# Fitting a helical minibinder to a DUF5675 protein

The site on the DUF5675 domain-containing protein from Algoriphagus posed a mixed chemical problem. Aromatic side chains on its strands lay beside a helical surface bearing both acidic and basic groups. A binder had to cover the nonpolar patch without stranding the neighboring charges away from water or a partner. All structures and binding effects described here were predicted by computation, and none was measured.

Target sequence: MRLLLKRRYTPRGTPGRLYLGHRPLCLMREAPKACFGREHSCLEEGVYELSPEYTEESGWMIRVGKQGWIKSLGPDQLPTSGIMAPVTCYRAEGRPLFTRLAFQRLFDELGCCWERGEVVELQVVSLGVPYLRESCRIPSYS

Starting binder sequence: MSKKEKRRLRRRLNKIQSKAMKAMFKEYKRRKKKHKNDKDKLREAFLDFMRFYRAQRRAIDAAV

Here is the predicted structure of the unmutated complex.
Amino acid sequence: MRLLLKRRYTPRGTPGRLYLGHRPLCLMREAPKACFGREHSCLEEGVYELSPEYTEESGWMIRVGKQGWIKSLGPDQLPTSGIMAPVTCYRAEGRPLFTRLAFQRLFDELGCCWERGEVVELQVVSLGVPYLRESCRIPSYS
Amino acid sequence: MSKKEKRRLRRRLNKIQSKAMKAMFKEYKRRKKKHKNDKDKLREAFLDFMRFYRAQRRAIDAAV
């Protein structure tokens, strides 16, 4: 199973939309691209393996390759480096809504695949950046 | 039930799940230690823990 994250770079962040085939799953929030010189930066384009992770501090998360995580963030929290935060929709003023629900639905969708022993991957692409399909995988699995 | 009552019930159920998840995480850690050299049993232990969480989420969503 491979998900597709289509995103765009802005000085304030890296908003995106997550898909399974043609089906939109949720929106996604990330830190700005590193070239904007902020303290935190989004993940690079590529293909990453997704795996479930649980800690007492954060609860459930989804590991993205070696250095990334999909996790639930409240609307007033900003994504740090390598963090991807699901969103259901935005209020007219741009406030993210139903963020915990978006994560829970995504986790349940992927949980079906993990229970079957399927590998789940995330392909990350950015608008206005040439992208070549890559066959290599990030080698670290936890 | 009103929207406000539904939100309060959901918050209450989420707190109960959080306590249950802490208890189930202790059981998961015990199984990890018991089966530290058995990859298949380690995977099974983690999947049981994950299935418990997912089943509880579905039950809360159905109740509210």

The 64-residue binder met the site with two helices. Helix 1 reached the target's Tyr54, Glu56 and Trp60, while helix 2 spanned the strands and the helical stretch from Gln104 to Glu115. Each mutant was made from, and compared with, the baseline, meaning the best design up to that point. All edits were in the binder.

## 1. p.Tyr53Val

Binder Tyr53, on helix 2, rested against the target's Trp60 and Phe107. The model suggested that p.Tyr53Val left affinity far lower than before. No reliable bound arrangement emerged. Valine was probably too short to replace a ring that linked the target's strand and helix.

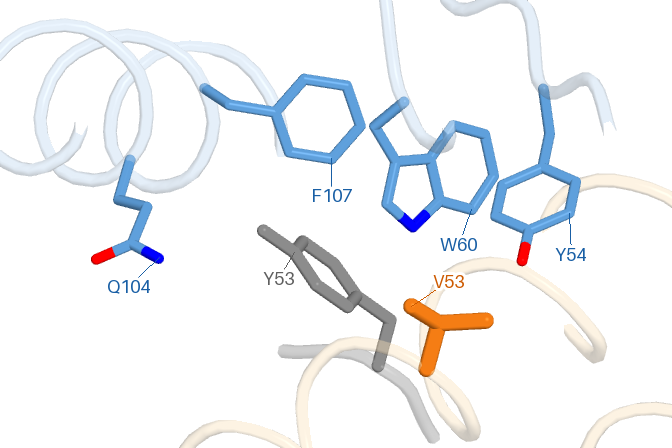
The p.Tyr53Val edit is shown with the old side chain in gray, the new one in orange, and target Tyr54, Trp60, Gln104 and Phe107 in blue. Dashes in these pictures mark polar contacts in a single prediction; only those that persist from model to model count as bonds in the text.

## 2. p.Phe25Ile + p.Met50Trp

Binder Phe25, on helix 1, touched target Tyr54 and Glu56, while Met50, on helix 2, lay among target Pro52, Trp60, Phe107, Trp114 and Glu115. For this variant, the predicted strength of binding shrank sharply, and the binder could not be placed with confidence. Tryptophan may have overfilled the methionine's space, or isoleucine may have covered the target less well than a ring. The pairing left the cause unresolved.

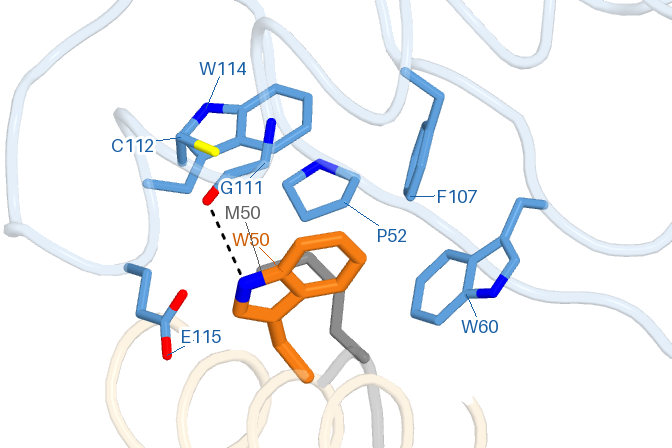
The p.Met50Trp edit is shown among target Pro52, Trp60, Phe107, Trp114 and Glu115.

## 3. p.Tyr53Ile

Isoleucine replaced the binder tyrosine that lay against target Trp60 and Phe107. Given p.Tyr53Ile, the model expected greatly diminished binding, and it settled on no dependable complex. Although larger than valine, isoleucine also branches near the backbone, and it presumably lacked the reach and flat face needed to meet both target rings.

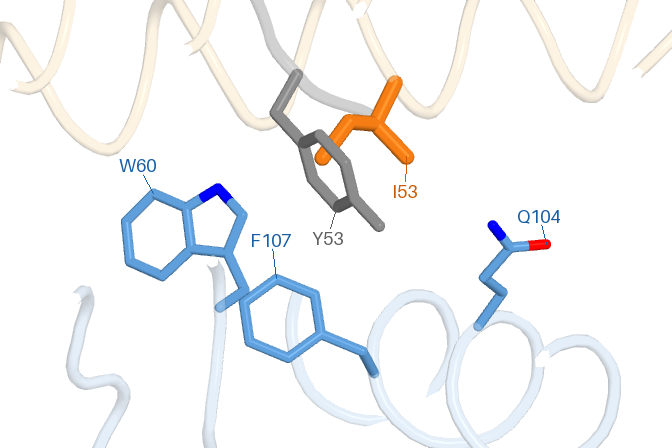
The p.Tyr53Ile edit appears beside target Trp60, Gln104 and Phe107.

## 4. p.Phe49Ala

Binder Phe49, on helix 2, sat against the target's strand residues Tyr54 and Trp60. The p.Phe49Ala mutation was predicted to compromise affinity severely, and the bound geometry became uncertain. Alanine suits a helix well, so the likelier cause was the gap left when a methyl group replaced an aromatic side chain.

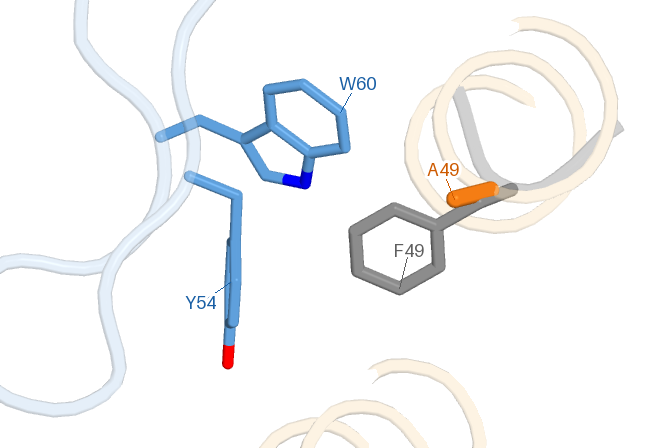
The p.Phe49Ala edit is drawn with target Tyr54 and Trp60.

## 5. p.Phe25Tyr

This edit added a hydroxyl to binder Phe25, whose ring met target Tyr54 and the loop residue Glu56. It seemed from the prediction that p.Phe25Tyr left affinity about where it was, and the baseline was kept. Tyrosine touched the same partners, suggesting that the ring did the work and the hydroxyl added little.

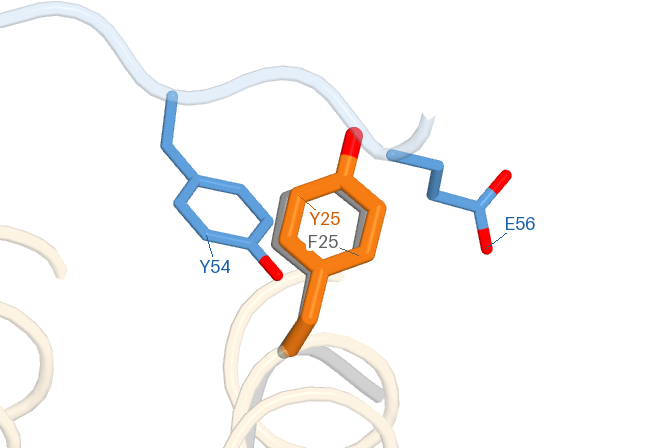
The p.Phe25Tyr edit is shown next to target Tyr54 and Glu56.

## 6. p.Tyr53Trp

Tryptophan took the place of binder Tyr53 against target Trp60 and Phe107. With p.Tyr53Trp in place, computed binding fell steeply. The indole kept both partners and also reached target Gln104, but binder Met21 lost contact with target Trp60. Aromatic character alone was apparently insufficient, and the wider ring may have disturbed the surrounding fit.

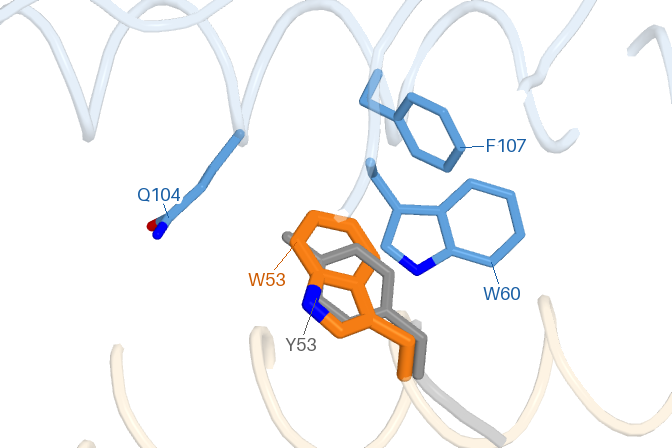
The p.Tyr53Trp edit is drawn with target Trp60, Gln104 and Phe107.

## 7. p.Tyr53Leu

Here leucine replaced binder Tyr53, the neighbor of target Trp60 and Phe107. The model suggested that p.Tyr53Leu left affinity much lower than before, with no trustworthy placement of the binder. Because leucine favors helices, poor helix formation could hardly explain all the losses at this position. Tyrosine's particular size and shape offered a better common explanation.

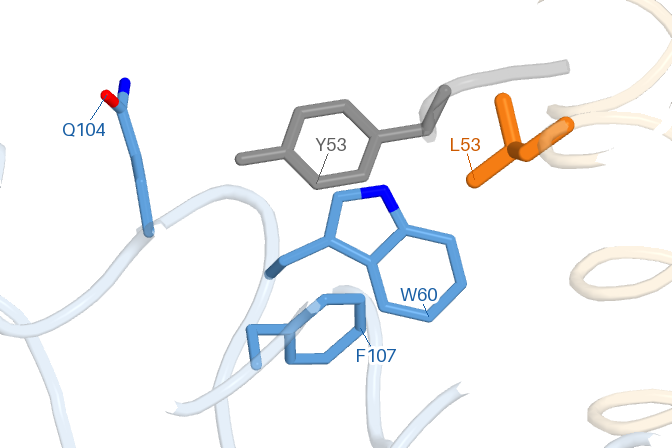
The p.Tyr53Leu edit appears with target Trp60, Gln104 and Phe107.

## 8. p.Arg54Lys

Binder Arg54, on helix 2, formed salt bridges with target Asp108 and Glu115, hydrogen-bonded to the Asp108 backbone, and lay along Phe107, Gly111 and Cys112. For the p.Arg54Lys variant, the modelled strength of binding shrank greatly, and no convincing complex remained. Lysine preserved the charge, but its compact amine probably could not span the partners reached by arginine's broad guanidinium group.

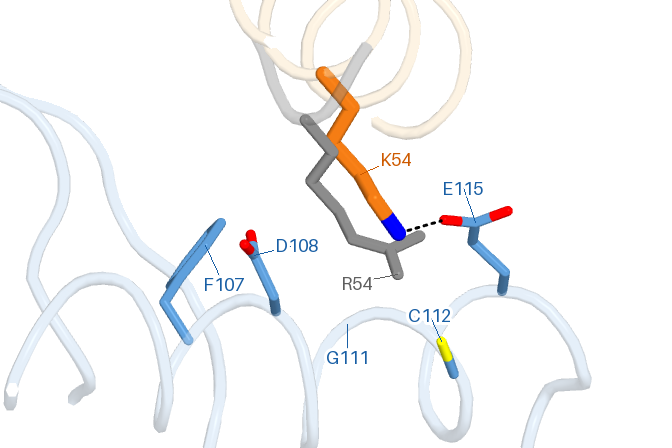
The p.Arg54Lys edit is shown with target Phe107, Asp108, Gly111, Cys112 and Glu115.

## 9. p.Phe46Glu + p.Phe49His

On helix 2, binder Phe46 covered target Pro52 and Trp60, and binder Phe49 covered target Tyr54 and Trp60. Given both edits, the model expected drastically diminished binding. It could not position the binder reliably. Burying polar groups against this largely nonpolar patch would likely cost them their hydration, although neither edit's share could be separated.

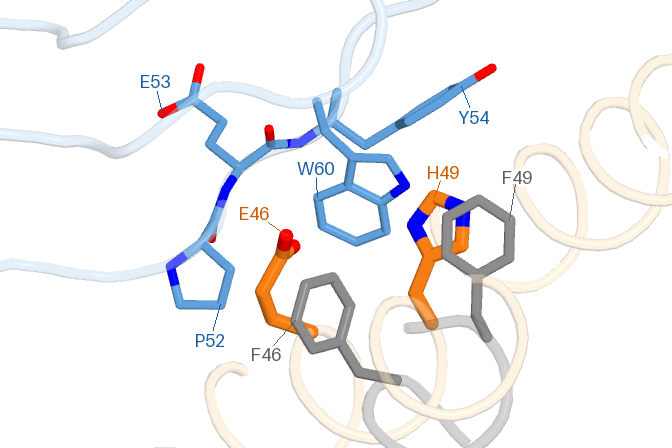
The p.Phe46Glu + p.Phe49His edits appear beside target Pro52, Glu53, Tyr54 and Trp60.

## 10. p.Arg54Asn

Asparagine replaced binder Arg54, which had bridged target Asp108 and Glu115. The p.Arg54Asn mutation heavily compromised predicted affinity. The new amide touched and hydrogen-bonded to Glu115 alone, while binder Tyr53 gained a hydrogen bond to target Gln104. Taken with the lysine mutant, this suggested that the position needed arginine's reach and bonding geometry along with its charge.

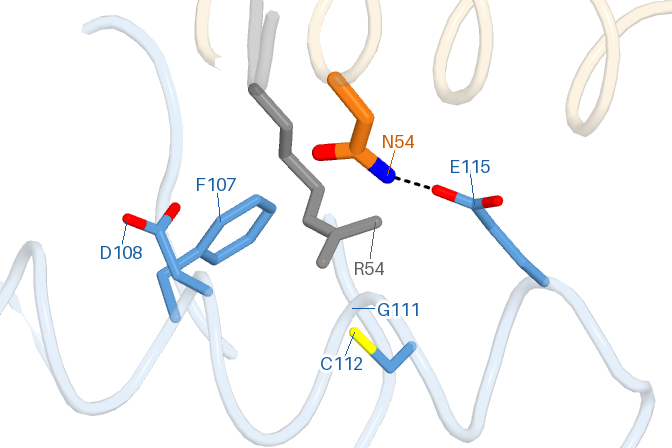
The p.Arg54Asn edit is drawn among target Phe107, Asp108, Gly111, Cys112 and Glu115.

## 11. p.Arg58His

Binder Arg58, a turn farther along helix 2, also formed a salt bridge with target Asp108. It seemed that p.Arg58His left computed affinity roughly where it was, so the baseline stood. Histidine lay against Asp108 and hydrogen-bonded to it, which may have been an adequate exchange while binder Arg54 still supplied a countercharge.

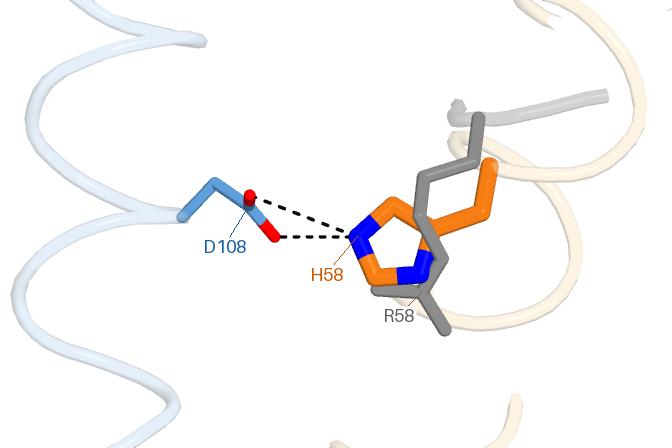
The p.Arg58His edit is shown beside target Asp108.

## 12. p.Arg51Leu

Binder Arg51, on helix 2, leaned against target Glu115. With p.Arg51Leu in place, predicted binding fell. Leucine still touched Glu115, so the loss plausibly came from removing a positive charge near that carboxylate and putting a hydrocarbon in its place.

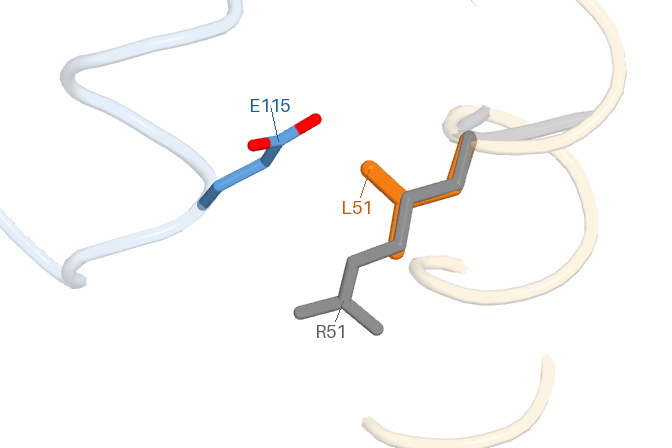
The p.Arg51Leu edit appears next to target Glu115.

## 13. p.Met21Ser

Binder Met21 extended from helix 1 to target Trp60. The model suggested that p.Met21Ser left affinity higher than before, and this mutant became the baseline. Serine touched target Tyr54 instead. Since helix 2 already covered Trp60, methionine may have been dispensable, and a smaller residue may have let helix 1 settle more comfortably against the strand.

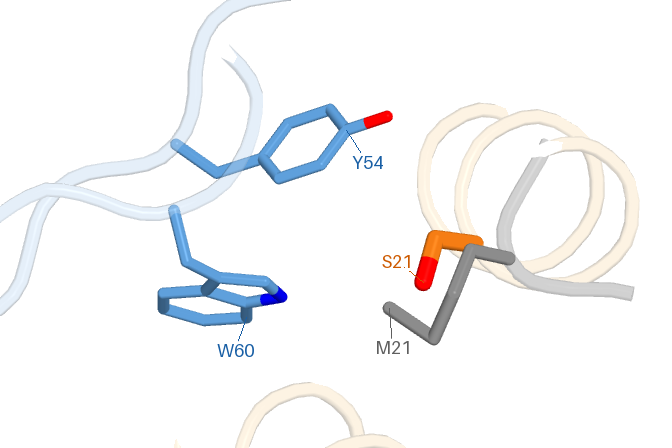
The p.Met21Ser edit is drawn with target Tyr54 and Trp60.

## 14. p.Phe49Trp

This edit enlarged binder Phe49, the ring against target Tyr54 and Trp60. For the p.Phe49Trp variant, the expected strength of binding shrank dramatically. Tryptophan retained both contacts, but binder Ser21 parted from target Tyr54, and binder Arg57 came near the like-charged target Arg100. The extra bulk probably shifted the binder. Together with the alanine mutant, this pointed to a space sized for phenylalanine.

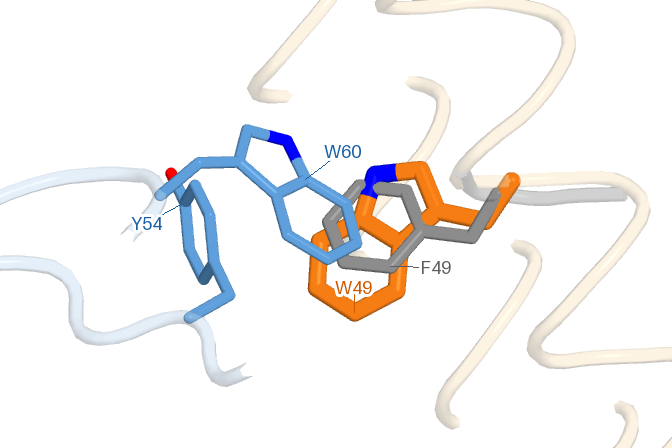
The p.Phe49Trp edit is shown against target Tyr54 and Trp60.

## 15. p.Lys33Arg

Binder Lys33, on helix 1, had no lasting contact with the target. Given p.Lys33Arg, the model expected essentially unaltered binding, and the edit was not retained. Arginine found no consistent partner either, as seemed reasonable for a charge-preserving exchange away from the interface.

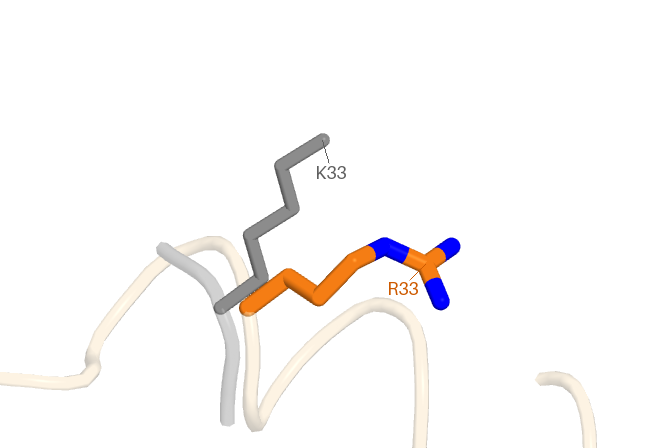
The p.Lys33Arg edit is shown with no target residue near enough to draw.

## 16. p.Ser18Asp + p.Met50Leu

Binder Ser18, on helix 1, lacked a regular partner, whereas binder Met50 touched target Pro52, Trp60, Phe107, Trp114 and Glu115. The double mutation was predicted to boost affinity, and both edits joined Ser21 in the baseline.

Asp18 formed a salt bridge with target Arg100, and binder Asn14 now met Arg100 and hydrogen-bonded to target Gln104. Leu50 kept only Pro52, Trp60 and Phe107 as partners, while binder Arg54 eased off target Phe107. The new charge pair may have anchored helix 1, and leucine may have suited the nonpolar patch, but neither edit was tested alone.

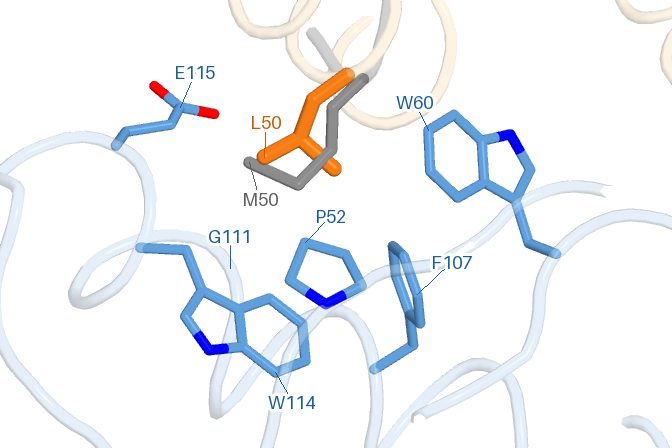
The p.Met50Leu edit appears among target Pro52, Trp60, Phe107, Trp114 and Glu115.

## 17. p.Arg57Thr

Binder Arg57, on helix 2, lay against target Gln104 and hydrogen-bonded to it. It seemed that p.Arg57Thr left modelled affinity higher, and the edit was carried forward.

Threonine touched Gln104 without the hydrogen bond, while binder Gln17 gained hydrogen bonds to target Arg100 and Gln104. Removing a long cation near Arg100 may have eased repulsion and made room for helix 1. That apparently outweighed binder Arg10 approaching the positive target Arg105, and binder Arg54 losing its packing against target Glu115.

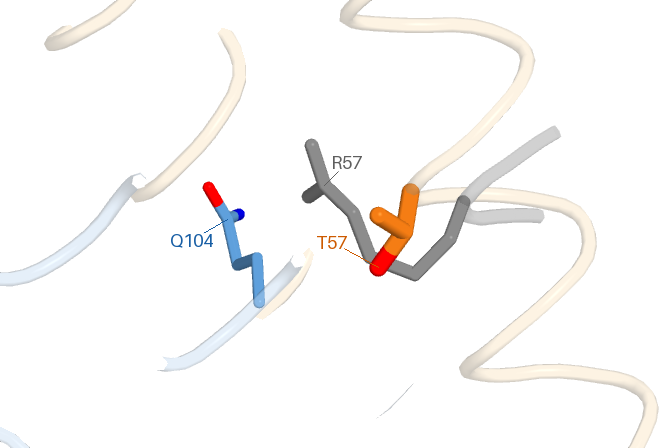
The p.Arg57Thr edit is drawn beside target Gln104.

## 18. p.Lys29Glu + p.Phe46Leu

Binder Lys29, on helix 1, only grazed target Glu56, while binder Phe46 covered target Pro52 and Trp60. With both edits in place, predicted binding stayed about level, and the baseline was unchanged.

Glu29 had no stable partner, and Leu46 merely brushed Trp60. Binder Leu50 traded target Trp60 for Glu115, and binder Asn14 gained a backbone hydrogen bond with target Arg100. These adjustments may have offset the reduced coverage of the strands.

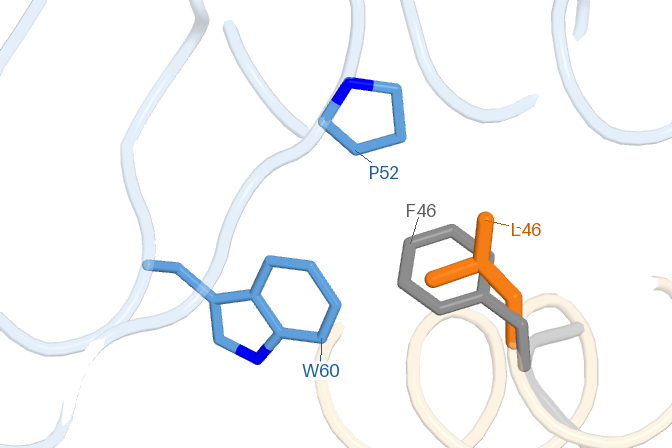
The p.Phe46Leu edit is shown with target Pro52 and Trp60.

## 19. p.Lys29Ile

Isoleucine replaced binder Lys29, which made only glancing contact with target Glu56. The p.Lys29Ile mutation was predicted to spare affinity, leaving it about the same, and was not adopted. Isoleucine made no persistent contact, and binder Lys22 lost a backbone hydrogen bond with target Tyr54. Position 29 appeared peripheral, though the contacts did not explain why losing that bond mattered so little.

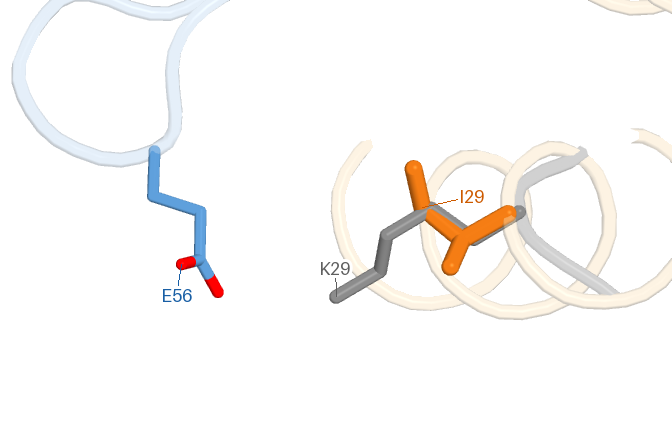
The p.Lys29Ile edit appears near target Glu56.

## What the target asked of a binder

The best design overall was mutant 17, carrying p.Ser18Asp + p.Met21Ser + p.Met50Leu + p.Arg57Thr. Its predicted binding was far better than that of the starting design, and its interface was modelled with confidence.

Final binder sequence: MSKKEKRRLRRRLNKIQDKASKAMFKEYKRRKKKHKNDKDKLREAFLDFLRFYRAQTRAIDAAV

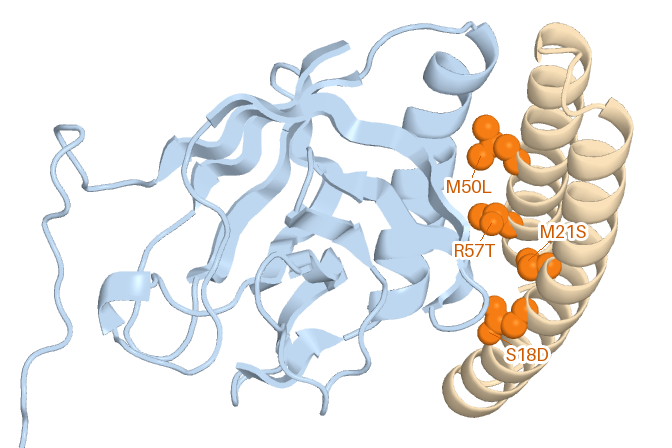
The whole final complex is shown with the target in pale blue, the binder in pale orange, and the side chains that differ from the start as orange spheres.

The predictions favored a closely fitted nonpolar center on helix 2, with binder Phe49 against target Tyr54 and Trp60, and binder Tyr53 against target Trp60 and Phe107. Binder Phe46 and Leu50 completed that surface, although leucine was tolerated at 46 in a paired edit. Toward the target's acidic Asp108 and Glu115, they favored arginine specifically at binder position 54, arginine over leucine at 51, and either arginine or histidine at 58.

Near target Arg100 and Gln104, the preference was for a short, neutral threonine at binder position 57 and polar partners on helix 1, namely Asn14, Gln17 and Asp18, the last introduced only alongside Leu50. Farther along that helix, serine was preferred to methionine at 21, phenylalanine or tyrosine served at 25, and positions 29 and 33 tolerated the changes tried.

The predictions argued against shrinking or enlarging the rings at binder positions 49 and 53, or treating lysine as equivalent to arginine at 54. Less certainly, because the edits came in pairs, they also disfavored tryptophan at 50 and polar replacements for the phenylalanines at 46 and 49.